Client: The target is phosphoribosyl-dephospho-CoA transferase from Gammaproteobacteria.

Target sequence: MTQPPVQVALQLSQQPWPWSWGITGSTGYALATGIPVIHADSDLDLLIRAPQPLSPDAFAAWQAQLSRALCRADTQVDTPEGGFALAEWLRDGKTLLKTRRGPRLVTDPWHREA

Starting nanobody, numbered sequentially: QVQLVESGGGLVQAGGSLRLSCTASGRTSSIAQVAWFRQAPGKEREFLATVNWSSGSTYYMDSVKGRFTISRDKGKNTVYLQMDSLKPEDTAVYYCTAYVRDGYIQLYWGQGTQVTVSS

Backbone model:
């Protein structure tokens, strides 16, 4: 039986996106191992690798599809400068970027400090 | 990145058998599992069975257990789905997918192979 987090991930995988992405957290563990640790109310944790700035329209389409999903889903975006929560950045125009030197409030997650 | 190509589909009479193949290329050492799905017209893709790439351990949905057998041949980078006692309701496009490790799990799909079971 396919649990909601897996169903959402499979639906995402059936369409093209302009970035590398994948599944993390408990859903990722279950898919990697075959061990059925996922429950119907489990959250889906997703990761986008974004080495360069990418289309805001594509990010919005991704988030809109997740807002219609059968389960709660969280997307982290990894940039060379750090990771951030996609929903926060799209909602607020700024986000807390998790960098090697600690969290930093930014409007452009790809901007390098000089 | 992994590419998958399905083959072995076709027309078969009810009660017959087919063997599907899914051949992987690219970074095949990173494959964690390979699964078979099918999609009948107007329906969503249905999970059927999976095989763990390294161990060969399998899992089947009850709807196909006893009729379908998944297996893999690592030397040929190929996963098989042996389908026996086929019924008209097994008519669908059959897809393989690979769950690939790259710091997280990425999913790759083949293009599908049509299976048609006539009465």
């Amino acid at each position: 039986m396919t649990q909601p987090p897996v169903q959402v991930a499979l639906q995402l995988s059936q369409q093209p996106w302009p970035w590398s992405w994948g599944i993390t957290g408990s859903t990722g563990y279950a898919l990697a191992t075959g061990i059925p640790v996922i429950h119907a109310d489990s959250d889906l944790d997703l990761l986008i690798r974004a080495p360069q700035p990418l289309s805001p329209d594509a990010f919005a389409a991704w988030q809109a599809q997740l807002s219609r999903a059968l389960c709660r889903a969280d997307t982290q975006v990894d940039t060379p400068e750090g990771g951030f929560a996609l929903a926060e950045w799209l909602r607020d125009g700024k986000t807390l970027l998790k960098t090697r030197r600690g969290p930093r409030l930014v409007t452009d997650p790809w901007h390098r400090e000089a | 990145q992994v590419q998958l190509v399905e083959s072995g589909g076709g027309l078969v009479q009810a009660g017959g058998s087919l063997r599907l193949s899914c051949t992987a290329s690219g970074r095949t050492s990173s494959i964690a599992q390979v699964a078979w799905f099918r999609q009948a017209p107007g329906k969503e893709r249905e999970f059927l069975a999976t095989v763990n790439w390294s161990s060969g351990s399998t899992y089947y949905m009850d709807s196909v257990k006893g009729r379908f057998t998944i297996s893999r041949d690592k030397g040929k980078n190929t996963v098989y789905l042996q389908m026996d006692s086929l019924k008209p309701e097994d008519t669908a496009v059959y897809y393989c997918t690979a769950y690939v490790r790259d710091g997280y799990i990425q999913l790759y799909w083949g293009q599908g192979t049509q299976v048609t079971v006539s009465s």

Consultant: All structures and binding outcomes here are computed, not measured.

Client: The binder's G103, in CDR3, only grazes target R49. Would G103A be considered an affinity-maturing change?

Consultant: No, predicted affinity erodes sharply, and no reliable pose emerges. The loop may need a backbone shape that glycine adopts more easily, or lack room for a side chain.

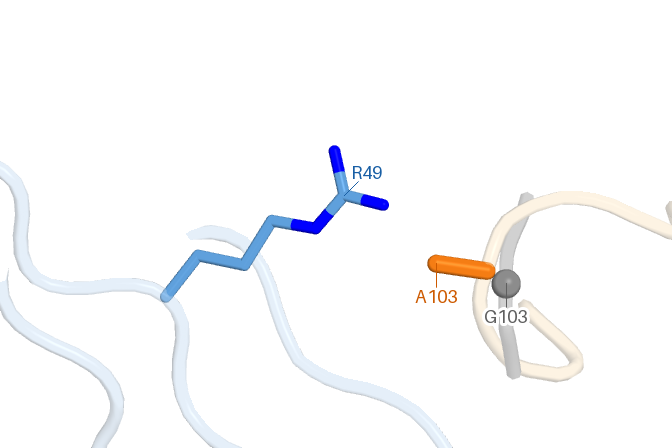
G103A near target R49, with old side chains gray, new ones orange and target residues blue. Here and below, any dashes link polar atoms that lie close in one sampled model; a bond that most other predictions lack is treated as absent in the text.

Client: The binder's Q33, in CDR1, hydrogen-bonds to the backbone of target L31, and its Y59, in CDR2, brushes target M1. Q33R+Y59G: keep or toss, binding-wise?

Consultant: Keep; predicted binding improves, and this becomes the parent sequence. R33 retains the bond and also lies against target A32, T33 and G34, while G59 makes no lasting contact. Arginine's reach may help, but either edit could be responsible.

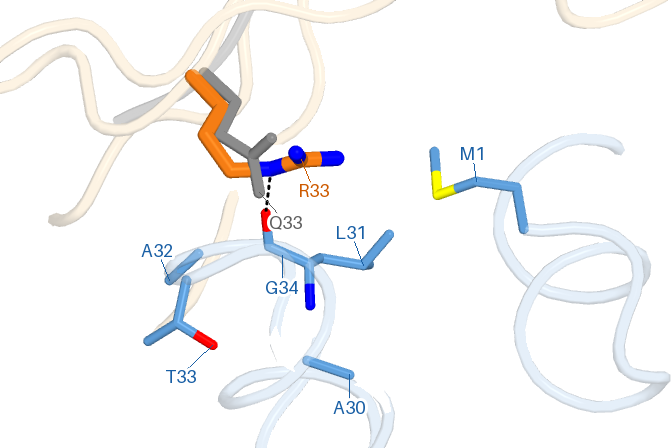
Q33R with target M1 and A30 through G34.

Client: In CDR3, Y99 rests on target L31, while Y104 lies against target W21, G22, L47 and R49 and hydrogen-bonds to R49. Can you tell me whether Y99F+Y104P damages the interface?

Consultant: No, it is predicted to benefit binding, so both edits join the parent sequence. F99 adds target M1, plausibly a good partner for a nonpolar ring. P104 keeps target G22, L47 and R49 but gives up W21 and the hydrogen bond, and the binder's R33 leaves target A32 through G34. Proline might compensate by stiffening the loop, though the credit can't be divided.

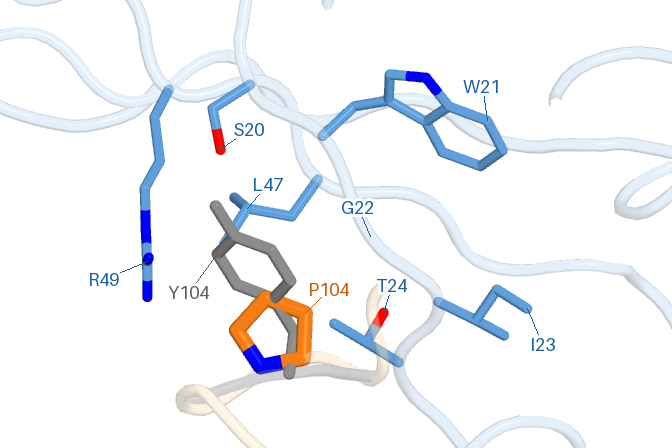
Y104P with target S20 through T24, L47 and R49.

Client: The binder's G103 skims target R49, and its L107, also in CDR3, nestles against target L10, S13 and I23. Could G103A+L107S cost the binder some grip?

Consultant: Yes, the modelled grip loosens greatly, with no dependable pose. Serine would remove nonpolar packing, but G103A was already damaging alone, so the effect of L107S is unclear.

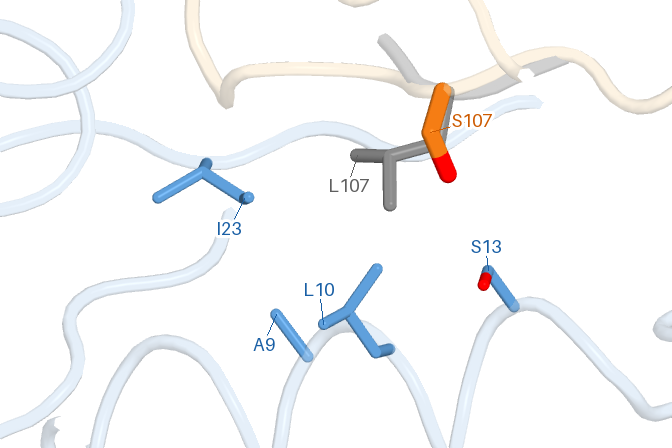
L107S overlaid on the parent's pose, with target A9, L10, S13 and I23.

Client: The binder's R33 touches target M1 and bonds to L31's backbone. Its D102, in CDR3, holds target R49 by a salt bridge and a backbone hydrogen bond. I need a binder at least as good as the parent sequence. Does R33P+D102E clear that bar?

Consultant: No, it is predicted to fall far short. P33 touches target L31 but cannot donate a hydrogen bond. E102 keeps the backbone bond and loses the salt bridge, perhaps because it is too long. Framework R45 also loses its bond to target Q14. Either edit could be at fault.

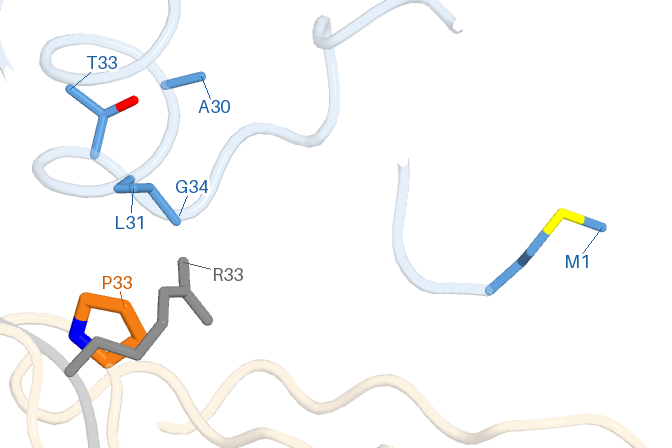
R33P with target M1, A30, L31, T33 and G34.

Client: The binder's A32, in CDR1, sits against the target's A32, and its R33 engages target M1 and L31. Is A32P+R33Y predicted to strengthen or weaken binding?

Consultant: Predicted to weaken it greatly. P32 keeps the alanine's contact, and Y33 rests on target L31 and G34 without the hydrogen bond. The binder's R45 again loses its bond to target Q14. Missing bonds or a proline-constrained loop could explain this.

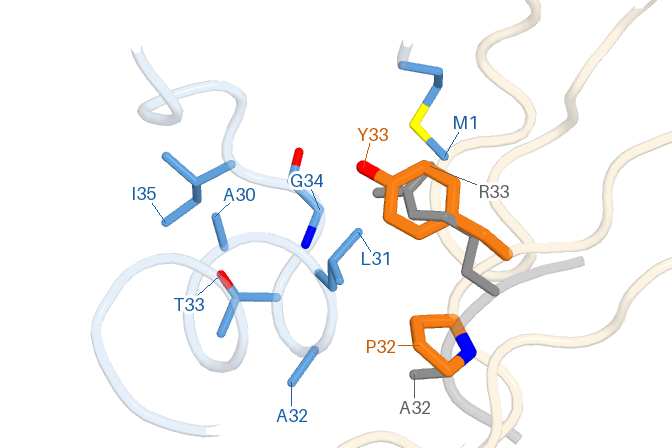
A32P+R33Y with target M1 and A30 through I35.

Client: The binder's N52, in CDR2, makes only glancing contact with target A32, T33 and G34. Would N52L count as affinity maturation?

Consultant: Yes, predicted affinity matures, and the parent sequence takes on N52L. Leucine settles against target T33 and G34. The binder's R33 gains a backbone bond to target A30 and packing against L31, while framework F37 reaches target M1. A nonpolar side chain probably fills this spot better and helps seat its neighbors.

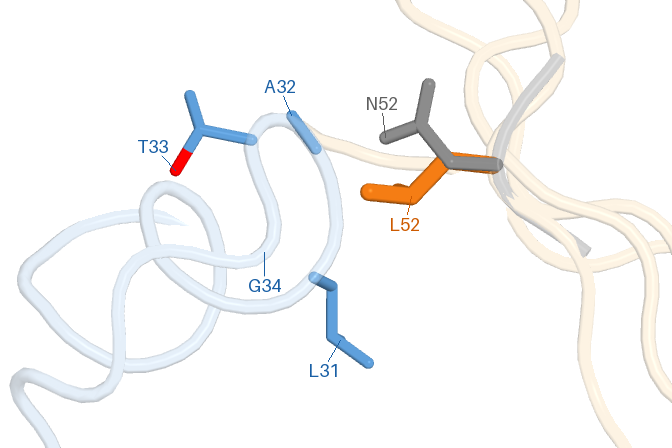
N52L with target L31 through G34.

Client: The binder's R33 now bonds to the backbones of target A30 and L31 and leans on L31. R33Y alone: keep or toss?

Consultant: Toss; predicted binding worsens drastically, without a credible pose. Arginine's flexible chain and multiple donors suit backbone carbonyls at the end of a helix, and a rigid tyrosine probably cannot reproduce that fit.

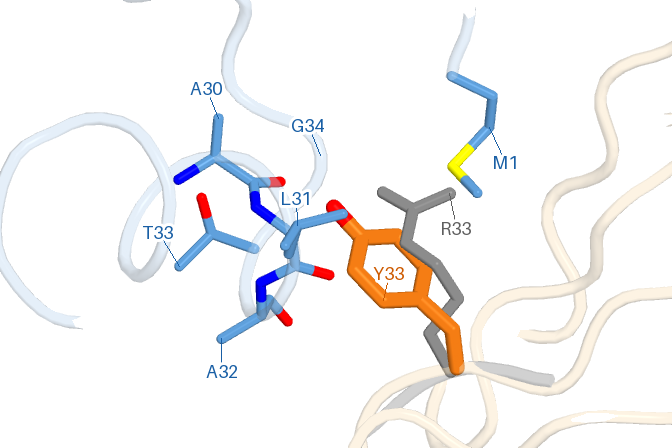
R33Y overlaid on the parent's pose, with target M1 and A30 through G34.

Client: The binder's F99 contacts target M1 and L31. Would you be able to tell me whether F99G damages the interface?

Consultant: Yes, binding is predicted to suffer badly, and the pose becomes uncertain. Removing the ring probably leaves a gap between those nonpolar side chains and may make CDR3 floppier.

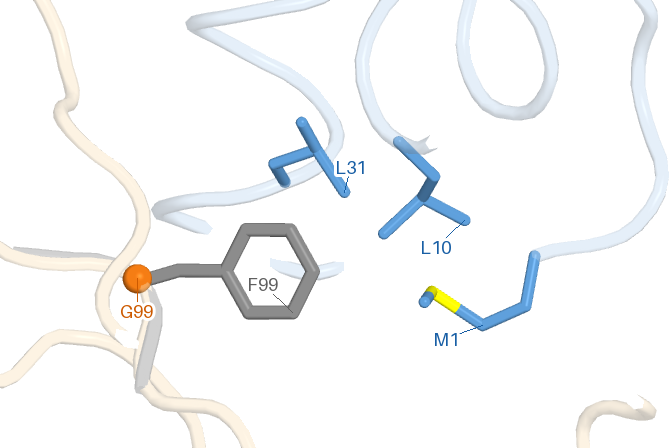
F99G overlaid on the parent's pose, with target M1, L10 and L31.

Client: Besides F99 on target M1 and L31, the binder has L107 on target L10, S13 and I23. Could F99I+L107Q cost it some grip?

Consultant: Yes, the computed grip loosens severely, leaving no trustworthy pose. Isoleucine lacks the ring's reach, and glutamine brings an amide to a largely nonpolar patch. Either might be enough.

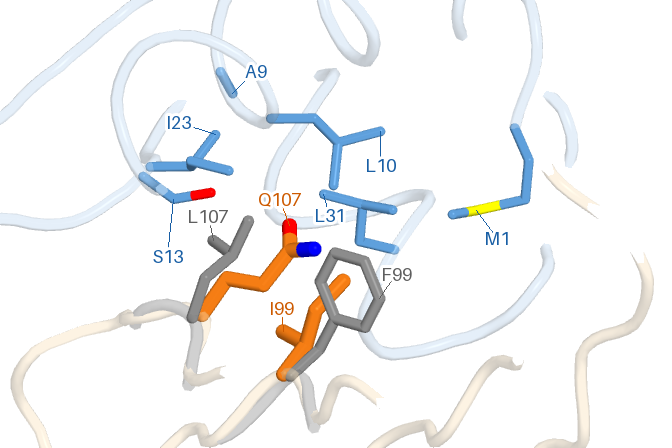
F99I+L107Q overlaid on the parent's pose, with target M1, A9, L10, S13, I23 and L31.

Client: The binder's A32 meets target A32, and its L52 covers target T33 and G34. Is A32S+L52N at least as good as the parent sequence?

Consultant: No, it falls short in the prediction. S32 keeps its contact, but N52 only brushes the target. The binder's R33 shifts toward target A32 and T33, losing its A30 bond and L31 packing, and F37 leaves target M1. This largely reverses the gains of N52L, suggesting the reversion matters, though serine may contribute.

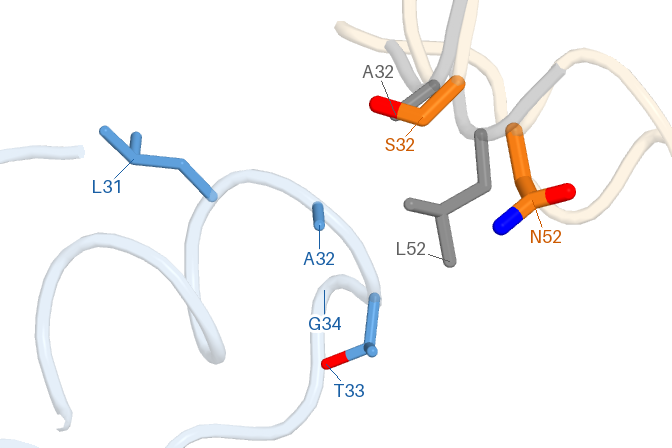
A32S+L52N with target L31 through G34.

Client: The binder's P104 lies on target G22, L47 and R49, and its L107 on target L10, S13 and I23. Should P104Y+L107F strengthen or weaken binding?

Consultant: It is predicted to weaken it greatly. Y104 regains target W21 and the R49 bond, and F107 adds target A9. However, the binder's R45, R101 and Q106 lose hydrogen bonds to target Q14, A32 and S20, respectively. The two rings may shift the binder, so extra local contact need not mean a better fit.

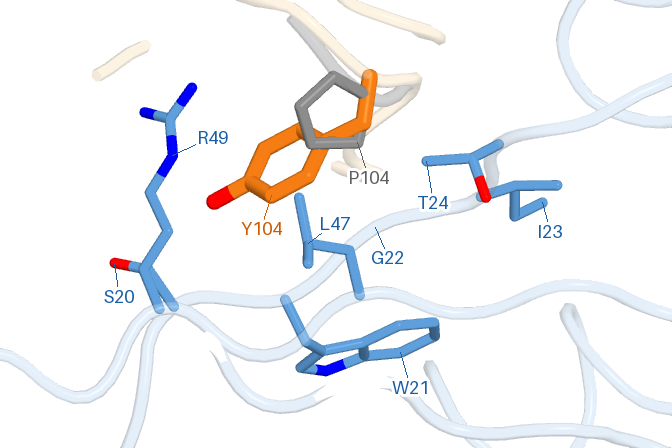
P104Y with target S20 through T24, L47 and R49.

Client: The binder's I105, in CDR3, pairs backbone to backbone with target I23 and presses against target G28 and A32. Would I105Q be an affinity-maturing change?

Consultant: No, predicted affinity erodes steeply, and no convincing pose remains. Those small helix residues probably favor a compact nonpolar partner, which could also steady the backbone pairing.

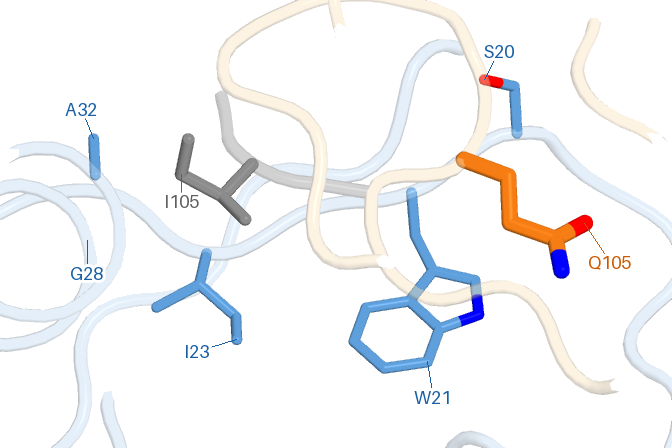
I105Q overlaid on the parent's pose, with target S20, W21, I23, G28 and A32.

Client: The binder's D102 has its salt bridge and backbone bond to target R49, and its L107 touches target L10, S13 and I23. D102E+L107F: keep or toss?

Consultant: Toss; predicted binding worsens. E102 again keeps only the backbone bond. F107 adds target A9 and the binder's Q106 meets target W21, but framework W109 loses packing on target S13, and R45 its bond to target Q14. The lost salt bridge or crowding along the helix could be responsible.

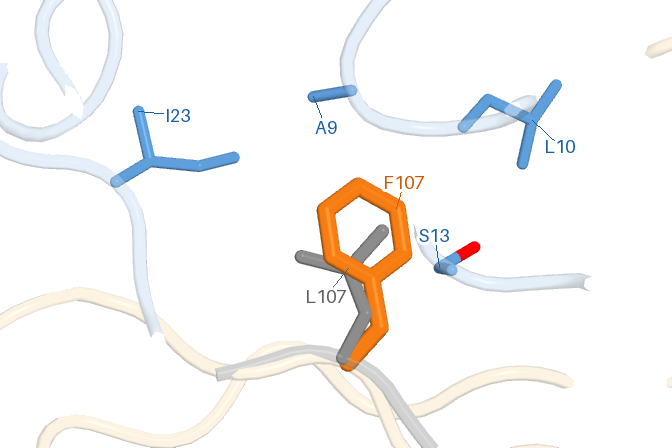
L107F with target A9, L10, S13 and I23.

Client: The binder's R33 bonds to target A30 and L31, while its G103 lightly touches target R49. Does R33W+G103D damage the interface?

Consultant: Yes, predicted binding suffers heavily, with no reliable pose. Tryptophan probably cannot replace arginine's bonds, and aspartate may strain the loop despite the positive charge nearby. Their effects can't be separated.

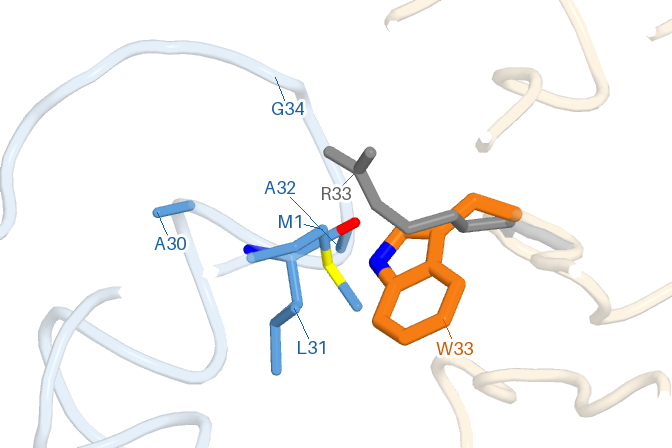
R33W overlaid on the parent's pose, with target M1, A30, L31, A32 and G34.

Client: Take that same binder glycine, just grazing target R49. Could G103N alone cost some grip?

Consultant: Yes, the modelled grip loosens greatly. N103 makes a backbone hydrogen bond with target R49, but D102 loses its own. CDR3 gains contacts with target W21 and I23, while R33 loses packing on target L31 and R45 its bond to target Q14. As with alanine, a side chain here seems to disturb the loop.

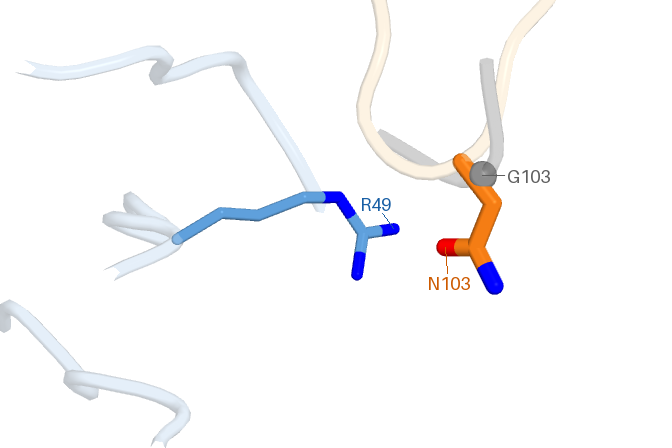
G103N with target R49.

Client: The binder's I105 pairs with target I23 and sits against target G28 and A32. Does I105Y at least match the parent sequence?

Consultant: No, it is predicted to fall far short, and no pose is dependable. Tyrosine is probably too bulky so close to the helix. Together with glutamine, it suggests a site that prefers something compact and nonpolar.

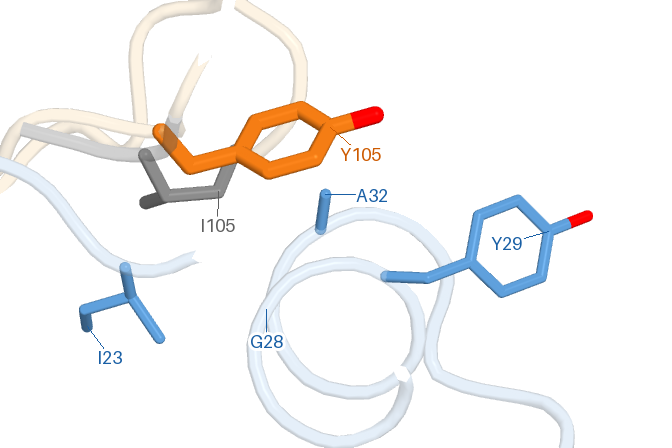
I105Y overlaid on the parent's pose, with target I23, G28, Y29 and A32.

Client: The binder's R33 holds the backbones of target A30 and L31, and its L107 contacts target L10, S13 and I23. Is R33L+L107F predicted to strengthen or weaken binding?

Consultant: Predicted to weaken it greatly, with no credible pose. Leucine's side chain cannot hydrogen-bond, and phenylalanine may crowd the helix, but this mutant isolates neither.

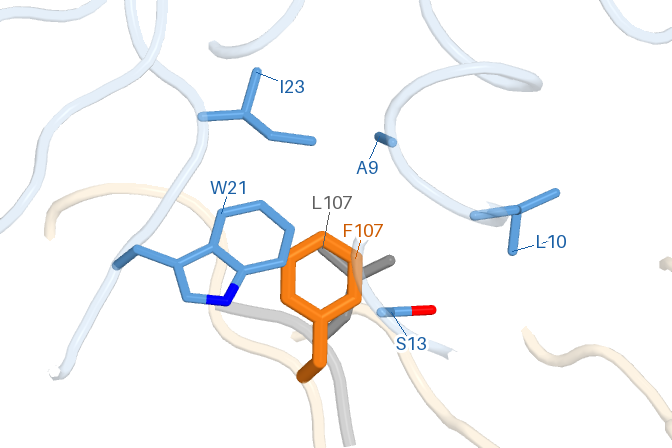
L107F overlaid on the parent's pose, with target A9, L10, S13, W21 and I23.

Client: Which design comes out best?

Consultant: The one carrying Q33R+N52L+Y59G+Y99F+Y104P. It has a confidently modelled interface and is predicted to bind far better than the starting nanobody.

Its sequence: QVQLVESGGGLVQAGGSLRLSCTASGRTSSIARVAWFRQAPGKEREFLATVLWSSGSTGYMDSVKGRFTISRDKGKNTVYLQMDSLKPEDTAVYYCTAFVRDGPIQLYWGQGTQVTVSS

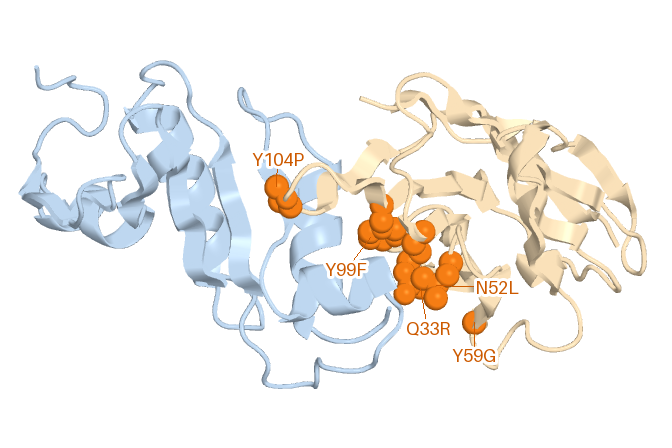
The whole final complex, with the target pale blue, the binder pale orange and changed side chains as orange spheres.

Client: What does this target want from a binder?

Consultant: Around target A30 through G34, the predictions favor arginine at binder position 33 for backbone hydrogen bonds and leucine at 52 for packing. In CDR3, they favor an aromatic ring at 99 against target M1 and L31, glycine at 103, and isoleucine at 105, whose backbone pairs with target I23.

Aspartate at 102 for the salt bridge to target R49, proline at 104 and leucine at 107 also look preferable, although those positions only change alongside others. The binder's F37, R45 and W109, never edited, cover the target helix bearing L10, S13 and Q14.

The predictions argue against replacing R33, adding a side chain at 103, removing the ring at 99, or putting polar or bulky residues at 105. They also discourage gaining one local contact at the expense of hydrogen bonds elsewhere.